# A nanobody against a MarR family transcriptional regulator

Target, a MarR family transcriptional regulator from Actinomycetes: MSEEPGVVETWRALAQRYHDASCALERELQERHGLGMSEFEVIDRLAGAAEAKLRMQELGEQVHLSQSALSRAVARLERDGLVCRALCEQDRRGVFVALTEAGRHRQEAARPTQRAVLSEVLGDPDLRGETHLDSKGSPLGIAGQRASVA

Starting nanobody, numbered sequentially rather than by an antibody scheme: EVQLVESGGGLVQAGDSLRLSCTASGRTSSIIDFAWFRQAPGKEREFVSVIRWRSGIGDYADSVRGRFSISADSAKNTVYLQMNSLKPEDTAVYYCAVELDPRYSGGRYGKPDYHWGQGTQVTVSS

This is the structural model for those sequences.
Amino acid sequence: MSEEPGVVETWRALAQRYHDASCALERELQERHGLGMSEFEVIDRLAGAAEAKLRMQELGEQVHLSQSALSRAVARLERDGLVCRALCEQDRRGVFVALTEAGRHRQEAARPTQRAVLSEVLGDPDLRGETHLDSKGSPLGIAGQRASVA
Amino acid sequence: EVQLVESGGGLVQAGDSLRLSCTASGRTSSIIDFAWFRQAPGKEREFVSVIRWRSGIGDYADSVRGRFSISADSAKNTVYLQMNSLKPEDTAVYYCAVELDPRYSGGRYGKPDYHWGQGTQVTVSS
């Protein structure tokens, strides 16, 4: 009788896929575009938003960063001219973050890199997330070549 | 998991130049920014300069702008601080620091969470 992966094996496979994708994203975005992984997520979410801007609270909800980490990423992006912050005078609770033209160009250049990395690491579940137990019930780790991302 | 080694400090006379180096090893792909800070005796550590090291975009404290320049050599995982027109007020221990991608980055209300080198002494005599 074949056995389905248990919940622990499923968790371990998910953790491994996340680790592999994160390491590849970190490397490729830095080397090709000079962006951190989290910084790309910020500008990617802004690019998809109406008028390419979001309130800080909305942005934080979308990018899964702590408030302090988000604030630091936005500060670095602003220093580099990729985003700008504006205070809403009619809503004193809100600070908007908006993508600049330079930020949009950077997002457009980096987006194919980010999507390609994700496709290579996560796109084929048979190669990446599946764990086959041997006859002793031990999980086999994901073996084989990961394609390098372009 | 990132290690930082500073070098290049020393004793010089006012008006001289000195070049500091900071070499990173380990998981260097996680580094977003390199920064230099300094601490004079009896004073708090203060910001000197920062660089987004793969793009070369940087900034400076007003007290050093125009005299210091920060640069990077990505192939050597090294950042430099060229210090020109040194003054006795520049005497301090200089620290290299890095800010990493914020997967685990903490810090209160937007303050950077730096990983620090051990420091190198710069002494400028009048």
């Amino acid at each position: 009788m074949s056995e389905e992966p248990g919940v622990v094996e499923t968790w371990r496979a998910l953790a491994q896929r996340y680790h592999d994708a994160s390491c590849a994203l970190e490397r490729e975005l830095q080397e090709r575009h000079g962006l951190g992984m989290s910084e790309f997520e910020v500008i990617d979410r802004l690019a998809g938003a109406a008028e390419a801007k979001l309130r800080m609270q909305e942005l934080g909800e979308q990018v899964h960063l702590s408030q302090s980490a988000l604030s630091r990423a936005v500060a670095r992006l602003e220093r580099d001219g990729l985003v700008c912050r504006a205070l809403c005078e009619q809503d004193r609770r809100g600070v908007f973050v908006a993508l600049t033209e330079a930020g949009r160009h950077r997002q457009e250049a980096a987006r194919p890199t980010q999507r390609a990395v994700l496709s290579e690491v996560l796109g084929d579940p048979d190669l990446r997330g599946e764990t086959h137990l041997d006859s002793k019930g031990s999980p086999l780790g994901i073996a084989g070549q990961r394609a390098s991302v372009a | 998991e990132v290690q930082l080694v500073e070098s290049g400090g020393g004793l010089v006379q006012a008006g001289d130049s000195l070049r500091l180096s900071c070499t990173a090893s380990g998981r260097t792909s996680s580094i977003i920014d390199f920064a230099w800070f300094r601490q004079a005796p009896g004073k708090e550590r203060e910001f000197v300069s920062v660089i987004r090291w793969r793009s070369g975009i940087g900034d400076y404290a007003d007290s050093v702008r125009g005299r210091f320049s920060i640069s990077a050599d990505s192939a050597k995982n090294t950042v430099y601080l060229q210090m020109n027109s040194l003054k006795p007020e520049d005497t301090a221990v200089y620290y290299c620091a890095v800010e990493l991608d914020p997967r685990y980055s903490g810090g209160r209300y937007g303050k950077p969470d730096y990983h620090w080198g051990q420091g190198t002494q710069v002494t400028v005599s009048s």

All structures and binding effects here are computed predictions, and none comes from an experiment.

## The loops facing target E26, R76 and D80

Design 1. What happens when the starting nanobody, the initial reference, takes D to W at position 33 and R to Y at position 103?

Result: The design scores far below the reference and is dropped. Binder D33 rests against target R76 and forms a salt bridge with target R79, while binder R103 pairs with target E26 and leans on target M37. Neutral aromatic rings cannot form these salt bridges, a plausible cause, though the variant has no reliable pose to inspect.

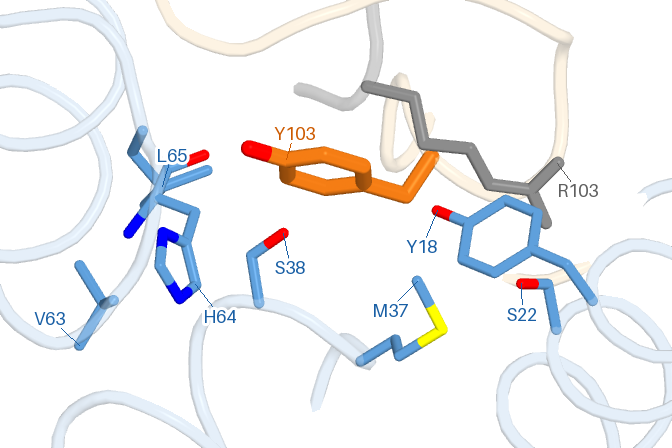
R to Y at position 103 near target Y18, M37 and S38, with the old side chain gray, the new one orange and target residues blue. Dashes in these pictures mark polar contacts in a single prediction; the discussion ignores those that don't recur across predictions.

Design 2. How does the nanobody fare with R to S at position 52, R to Y at position 108 and K to G at position 111?

Result: These mutations are predicted to impair binding severely, so the reference stays. Binder R52 forms salt bridges with target E39 and D80 and a hydrogen bond to the backbone of target G34. Binder R108 and K111 have no consistent partners. The new contacts are uncertain, but suspicion falls on the short, uncharged serine.

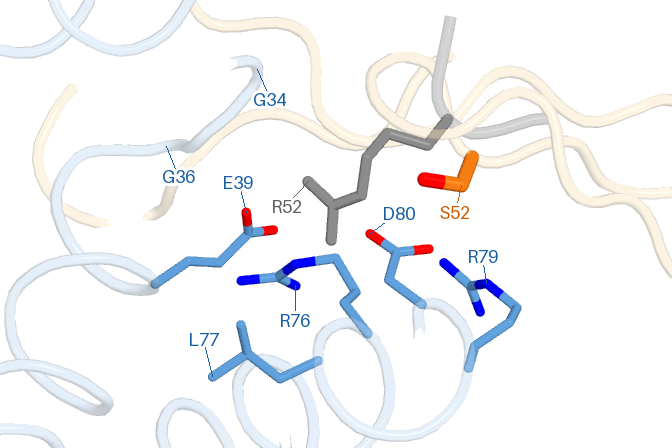
R to S at position 52, with target G34, E39 and D80.

Design 3. What is the effect of I to M at position 32 with W to N at position 53?

Result: The pair is predicted to improve binding, and this design becomes the reference. Binder I32 lay against target R76, whereas M32 also reaches target G36, perhaps because methionine is longer and more flexible. Binder W53 had no lasting contact, and N53 only grazes target Q30. Elsewhere, the backbone of binder G110 gains a hydrogen bond to target S66. Either mutation, or both, could be responsible.

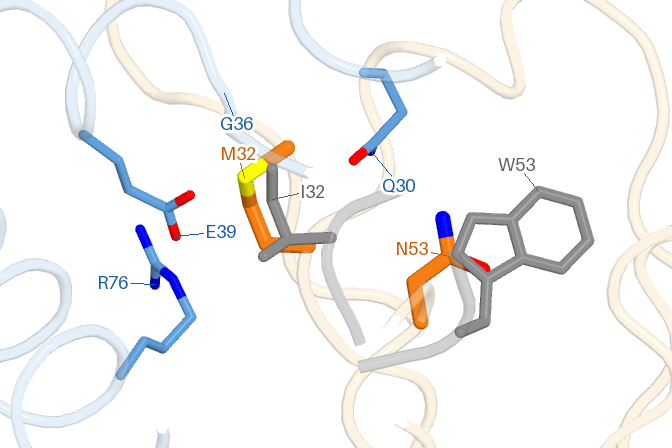
I to M at position 32 and W to N at position 53, with target Q30, G36 and R76.

## Around target G36, S38 and E39

Design 4. What follows from R to D at position 52, D to R at position 101 and Y to K at position 114?

Result: The set is predicted to destabilize the complex greatly and is discarded. In the reference, binder D101 hydrogen-bonds to target S38 and the backbone of target M37 and S38, and binder Y114 to target R72. No dependable pose emerges. Arginine probably cannot replace D101 as a hydrogen-bond acceptor, and binder D52 would face like charges in target E39 and D80.

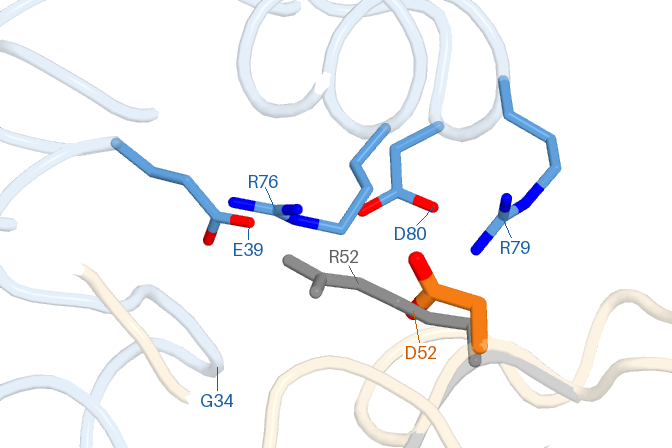
R to D at position 52, with target E39, R76 and D80.

Design 5. Where do M to W at position 32, R to T at position 52 and Y to Q at position 109 leave the nanobody?

Result: It scores far below the reference, which stands. Its placement is uncertain, but threonine cannot keep the salt bridges of binder R52, and tryptophan may be too bulky where binder M32 meets target G36 and R76. Binder Y109 only brushes target H64 in the reference.

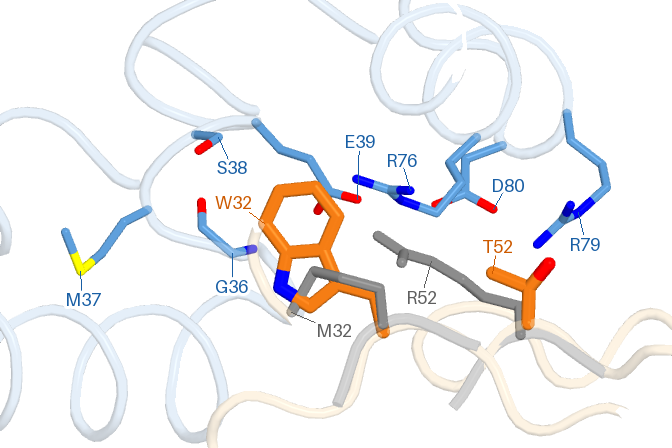
R to T at position 52 and M to W at position 32, with target G36, E39, R76 and D80.

## The helices bearing target E26 and R72

Design 6. What do R to Y at position 27 and Y to G at position 104 do?

Result: They are predicted to impair binding sharply, and neither is kept. Binder R27 lies against target E26 in a salt bridge that tyrosine cannot make. Binder Y104 hardly meets target Y18, although glycine there might loosen the CDR3 loop. The variant cannot be placed reliably, so both explanations remain guesses.

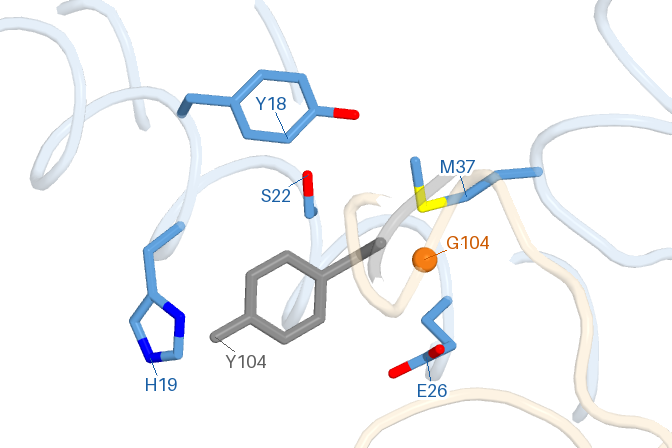
Y to G at position 104, with target Y18, S22 and E26.

Design 7. How does a design with S to A at position 30, E to D at position 99 and K to R at position 111 compare?

Result: It scores far below the reference and is set aside. Binder E99 forms salt bridges with target R72 and R76. Binder S30 only skims target E26, as binder K111 does target S66 and A69. Aspartate keeps the charge but may fall short of the arginines, though no trustworthy pose confirms this.

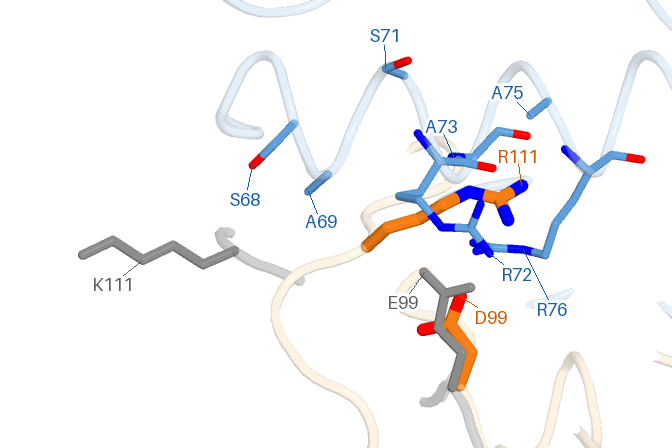
K to R at position 111 and E to D at position 99, with target A69, R72 and R76.

## Between target Q30 and D80

Design 8. What comes of R to E at position 54 with Y to R at position 104?

Result: The mutations are predicted to destabilize the complex severely, leaving the reference unchanged. Binder R54 hydrogen-bonds to the backbone of target Q30, and glutamate cannot stand in as a donor. Binder R104 would add charge near target Y18. With the pose unresolved, these modest contacts do not fully explain the loss.

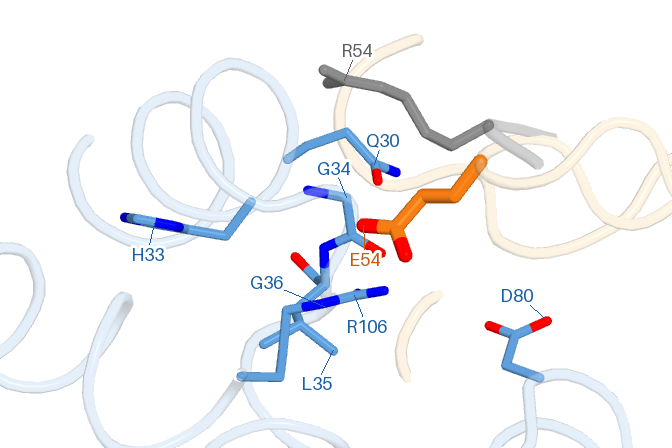
R to E at position 54, with target Q30, G34 and D80.

Design 9. What if the mutations are R to Q at position 54 and D to W at position 101?

Result: This design scores far below the reference and is dropped. Glutamine could in principle still bond to target Q30, but tryptophan seems ill suited to the close polar fit of binder D101 against target M37 and S38. The new contacts cannot be assigned.

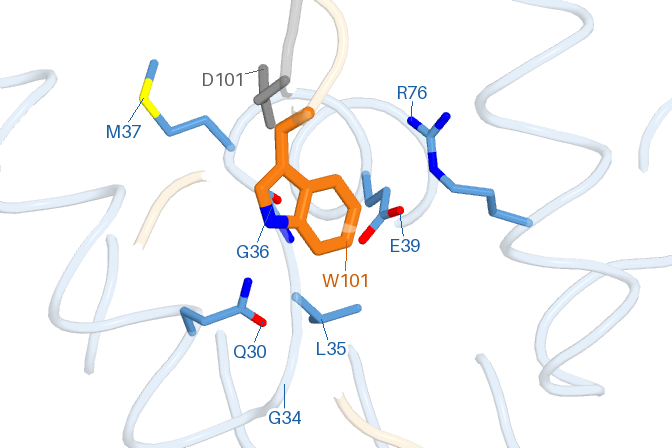
D to W at position 101, with target G36, M37 and E39.

Design 10. How does the nanobody respond to R to S at position 52 with K to R at position 111?

Result: Binding is predicted to be greatly impaired, and the reference holds. There is no reliable pose, but serine would forfeit the salt bridges to target E39 and D80. Binder K111 makes only faint contact, yet its mutation also appears in design 7 and cannot be assumed harmless.

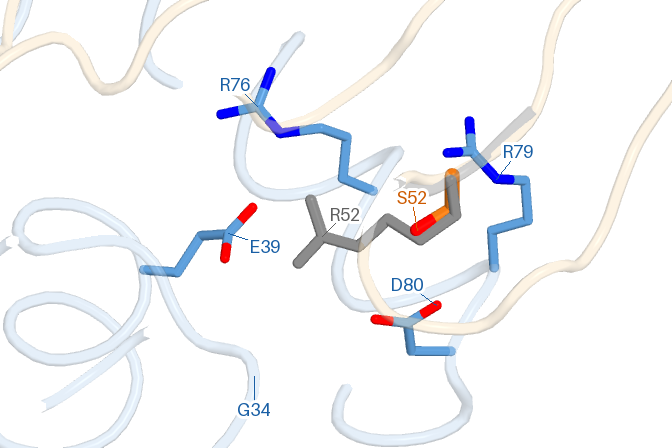
R to S at position 52, with target E39, R79 and D80.

Design 11. What is the outcome of R to K at position 52, R to F at position 54 and Y to D at position 114?

Result: Scoring far below the reference, the design is discarded. Lysine stays positive but may not span target E39 and D80 as arginine's broad tip does. The hydrogen bonds from binder R54 to target Q30 and binder Y114 to target R72 are also at risk, and the uncertain pose settles nothing.

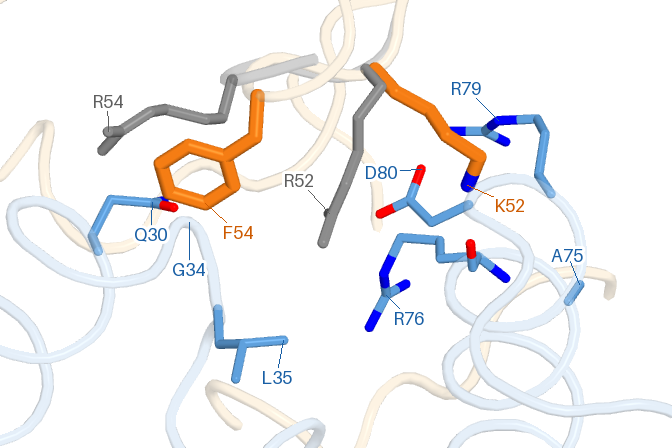
R to K at position 52 and R to F at position 54, with target Q30, R76 and D80.

Design 12. What happens with M to P at position 32, R to T at position 52 and Y to I at position 104?

Result: The complex is predicted to be strongly destabilized, so nothing carries forward. No clear pose is found. Threonine removes the charge facing target E39 and D80, proline may distort CDR1 beside target G36 and R76, and isoleucine replaces a ring that scarcely reaches target Y18.

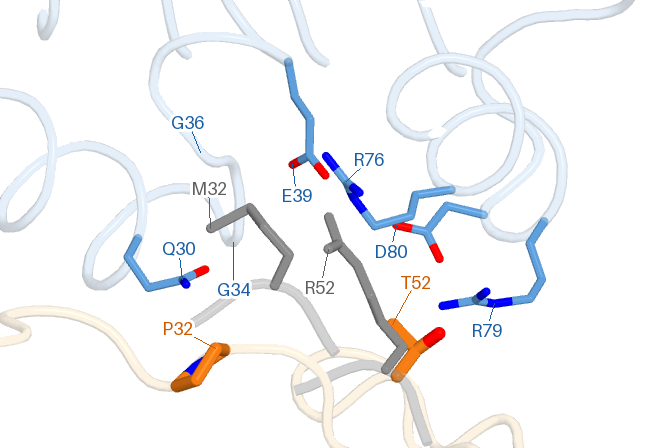
R to T at position 52 and M to P at position 32, with target G36, E39, R76 and D80.

## CDR3 and the target loop at H64 to S66

Design 13. How do R to K at position 103, G to V at position 110 and P to E at position 112 affect the complex?

Result: They are predicted to stabilize it, making this design the reference. The mutated positions themselves lose contacts. Binder R103 bonded through its backbone to target Y18, and binder P112 rested on target S68 and A69, but neither replacement has a steady partner. Binder G110 bonded to target S66, whereas V110 merely grazes target S66 and A69.

The gains lie nearby. Binder R108 settles against target S66, and binder Y109 hydrogen-bonds to target Y18 and, backbone to backbone, to target H64. Binder Y114 loses its bond to target R72. The loop may sit better overall, though no single mutation can be credited.

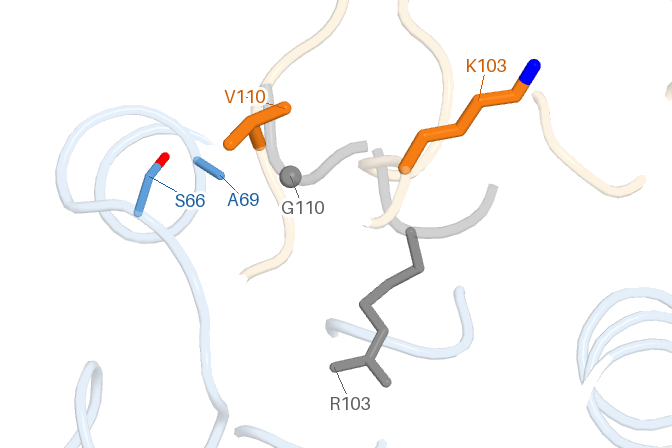
R to K at position 103 and G to V at position 110, with target S66 and A69.

## CDR1 beside target E26 and Q30

Design 14. What follows from S to E at position 29 with R to K at position 108?

Result: The design scores below the reference and is not kept. Like S29, binder E29 touches target E26 and bonds through its backbone to target Q30, but it sets a negative charge beside another. Binder R27 stops packing against target E26, and binder K108 lacks arginine's contact with target S66. These changes may outweigh the restored bond from binder Y114 to target R72.

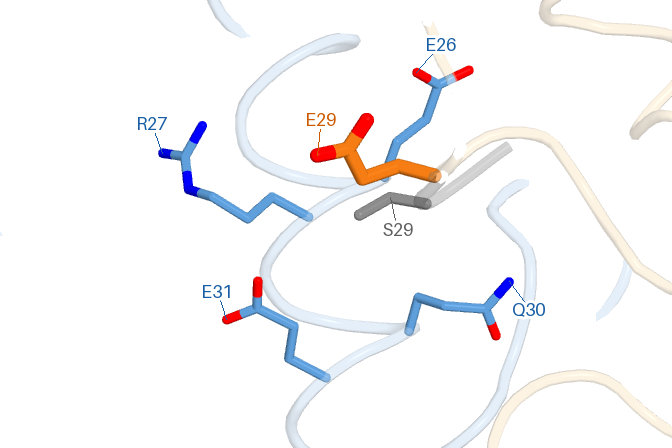
S to E at position 29, with target E26, R27 and Q30.

Design 15. What is the effect of S to D at position 29 with I to A at position 57?

Result: The pair is predicted to impair binding greatly, and the reference remains. The nanobody shifts, with binder D29 lying against target R27 instead of target E26 and Q30. Binder I57 rested on target D80, while the smaller A57 only skims target R79 and D80. Binder Y109 also loses its bond to target Y18. Repulsion from target E26 would fit both acidic mutations at position 29, though neither is tested alone.

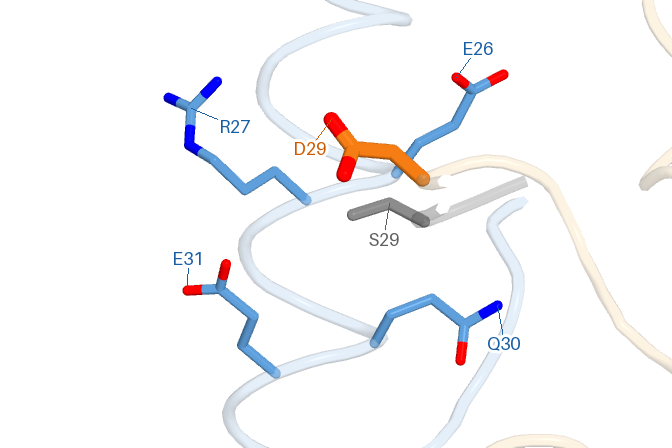
S to D at position 29, with target E26, R27 and Q30.

## The whole interface

Design 13 is the best overall and scores far above the start. It carries M32 and N53 from design 3, plus K103, V110 and E112.

Final sequence: EVQLVESGGGLVQAGDSLRLSCTASGRTSSIMDFAWFRQAPGKEREFVSVIRNRSGIGDYADSVRGRFSISADSAKNTVYLQMNSLKPEDTAVYYCAVELDPKYSGGRYVKEDYHWGQGTQVTVSS

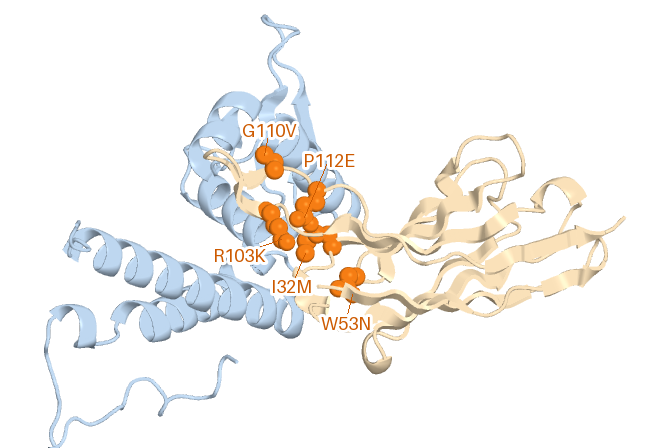
The final complex, with the target pale blue, the binder pale orange and side chains that differ from the start as orange spheres.

The predictions favor a binder that matches this target's charges: binder R27 for target E26, binder R52 for target E39 and D80, binder D33 for target R79, and binder E99 for target R72 and R76. They also favor a small hydrogen-bond acceptor, binder D101, at target M37 and S38. Nonpolar packing comes from binder M32 on target G36 and R76, binder I57 on target D80, and binder P102 on target L65 and A69. Binder R108 and the aromatic Y109 line the target's H64 to S66 loop.

Because mutations always come in groups, the cautions are inferences. The predictions argue against replacing binder R52, placing an acid at position 29, putting bulk at position 101, or trading salt bridges for aromatic rings. Even swaps that preserve charge, at binder positions 52 and 99, appear only in designs that score far below their reference.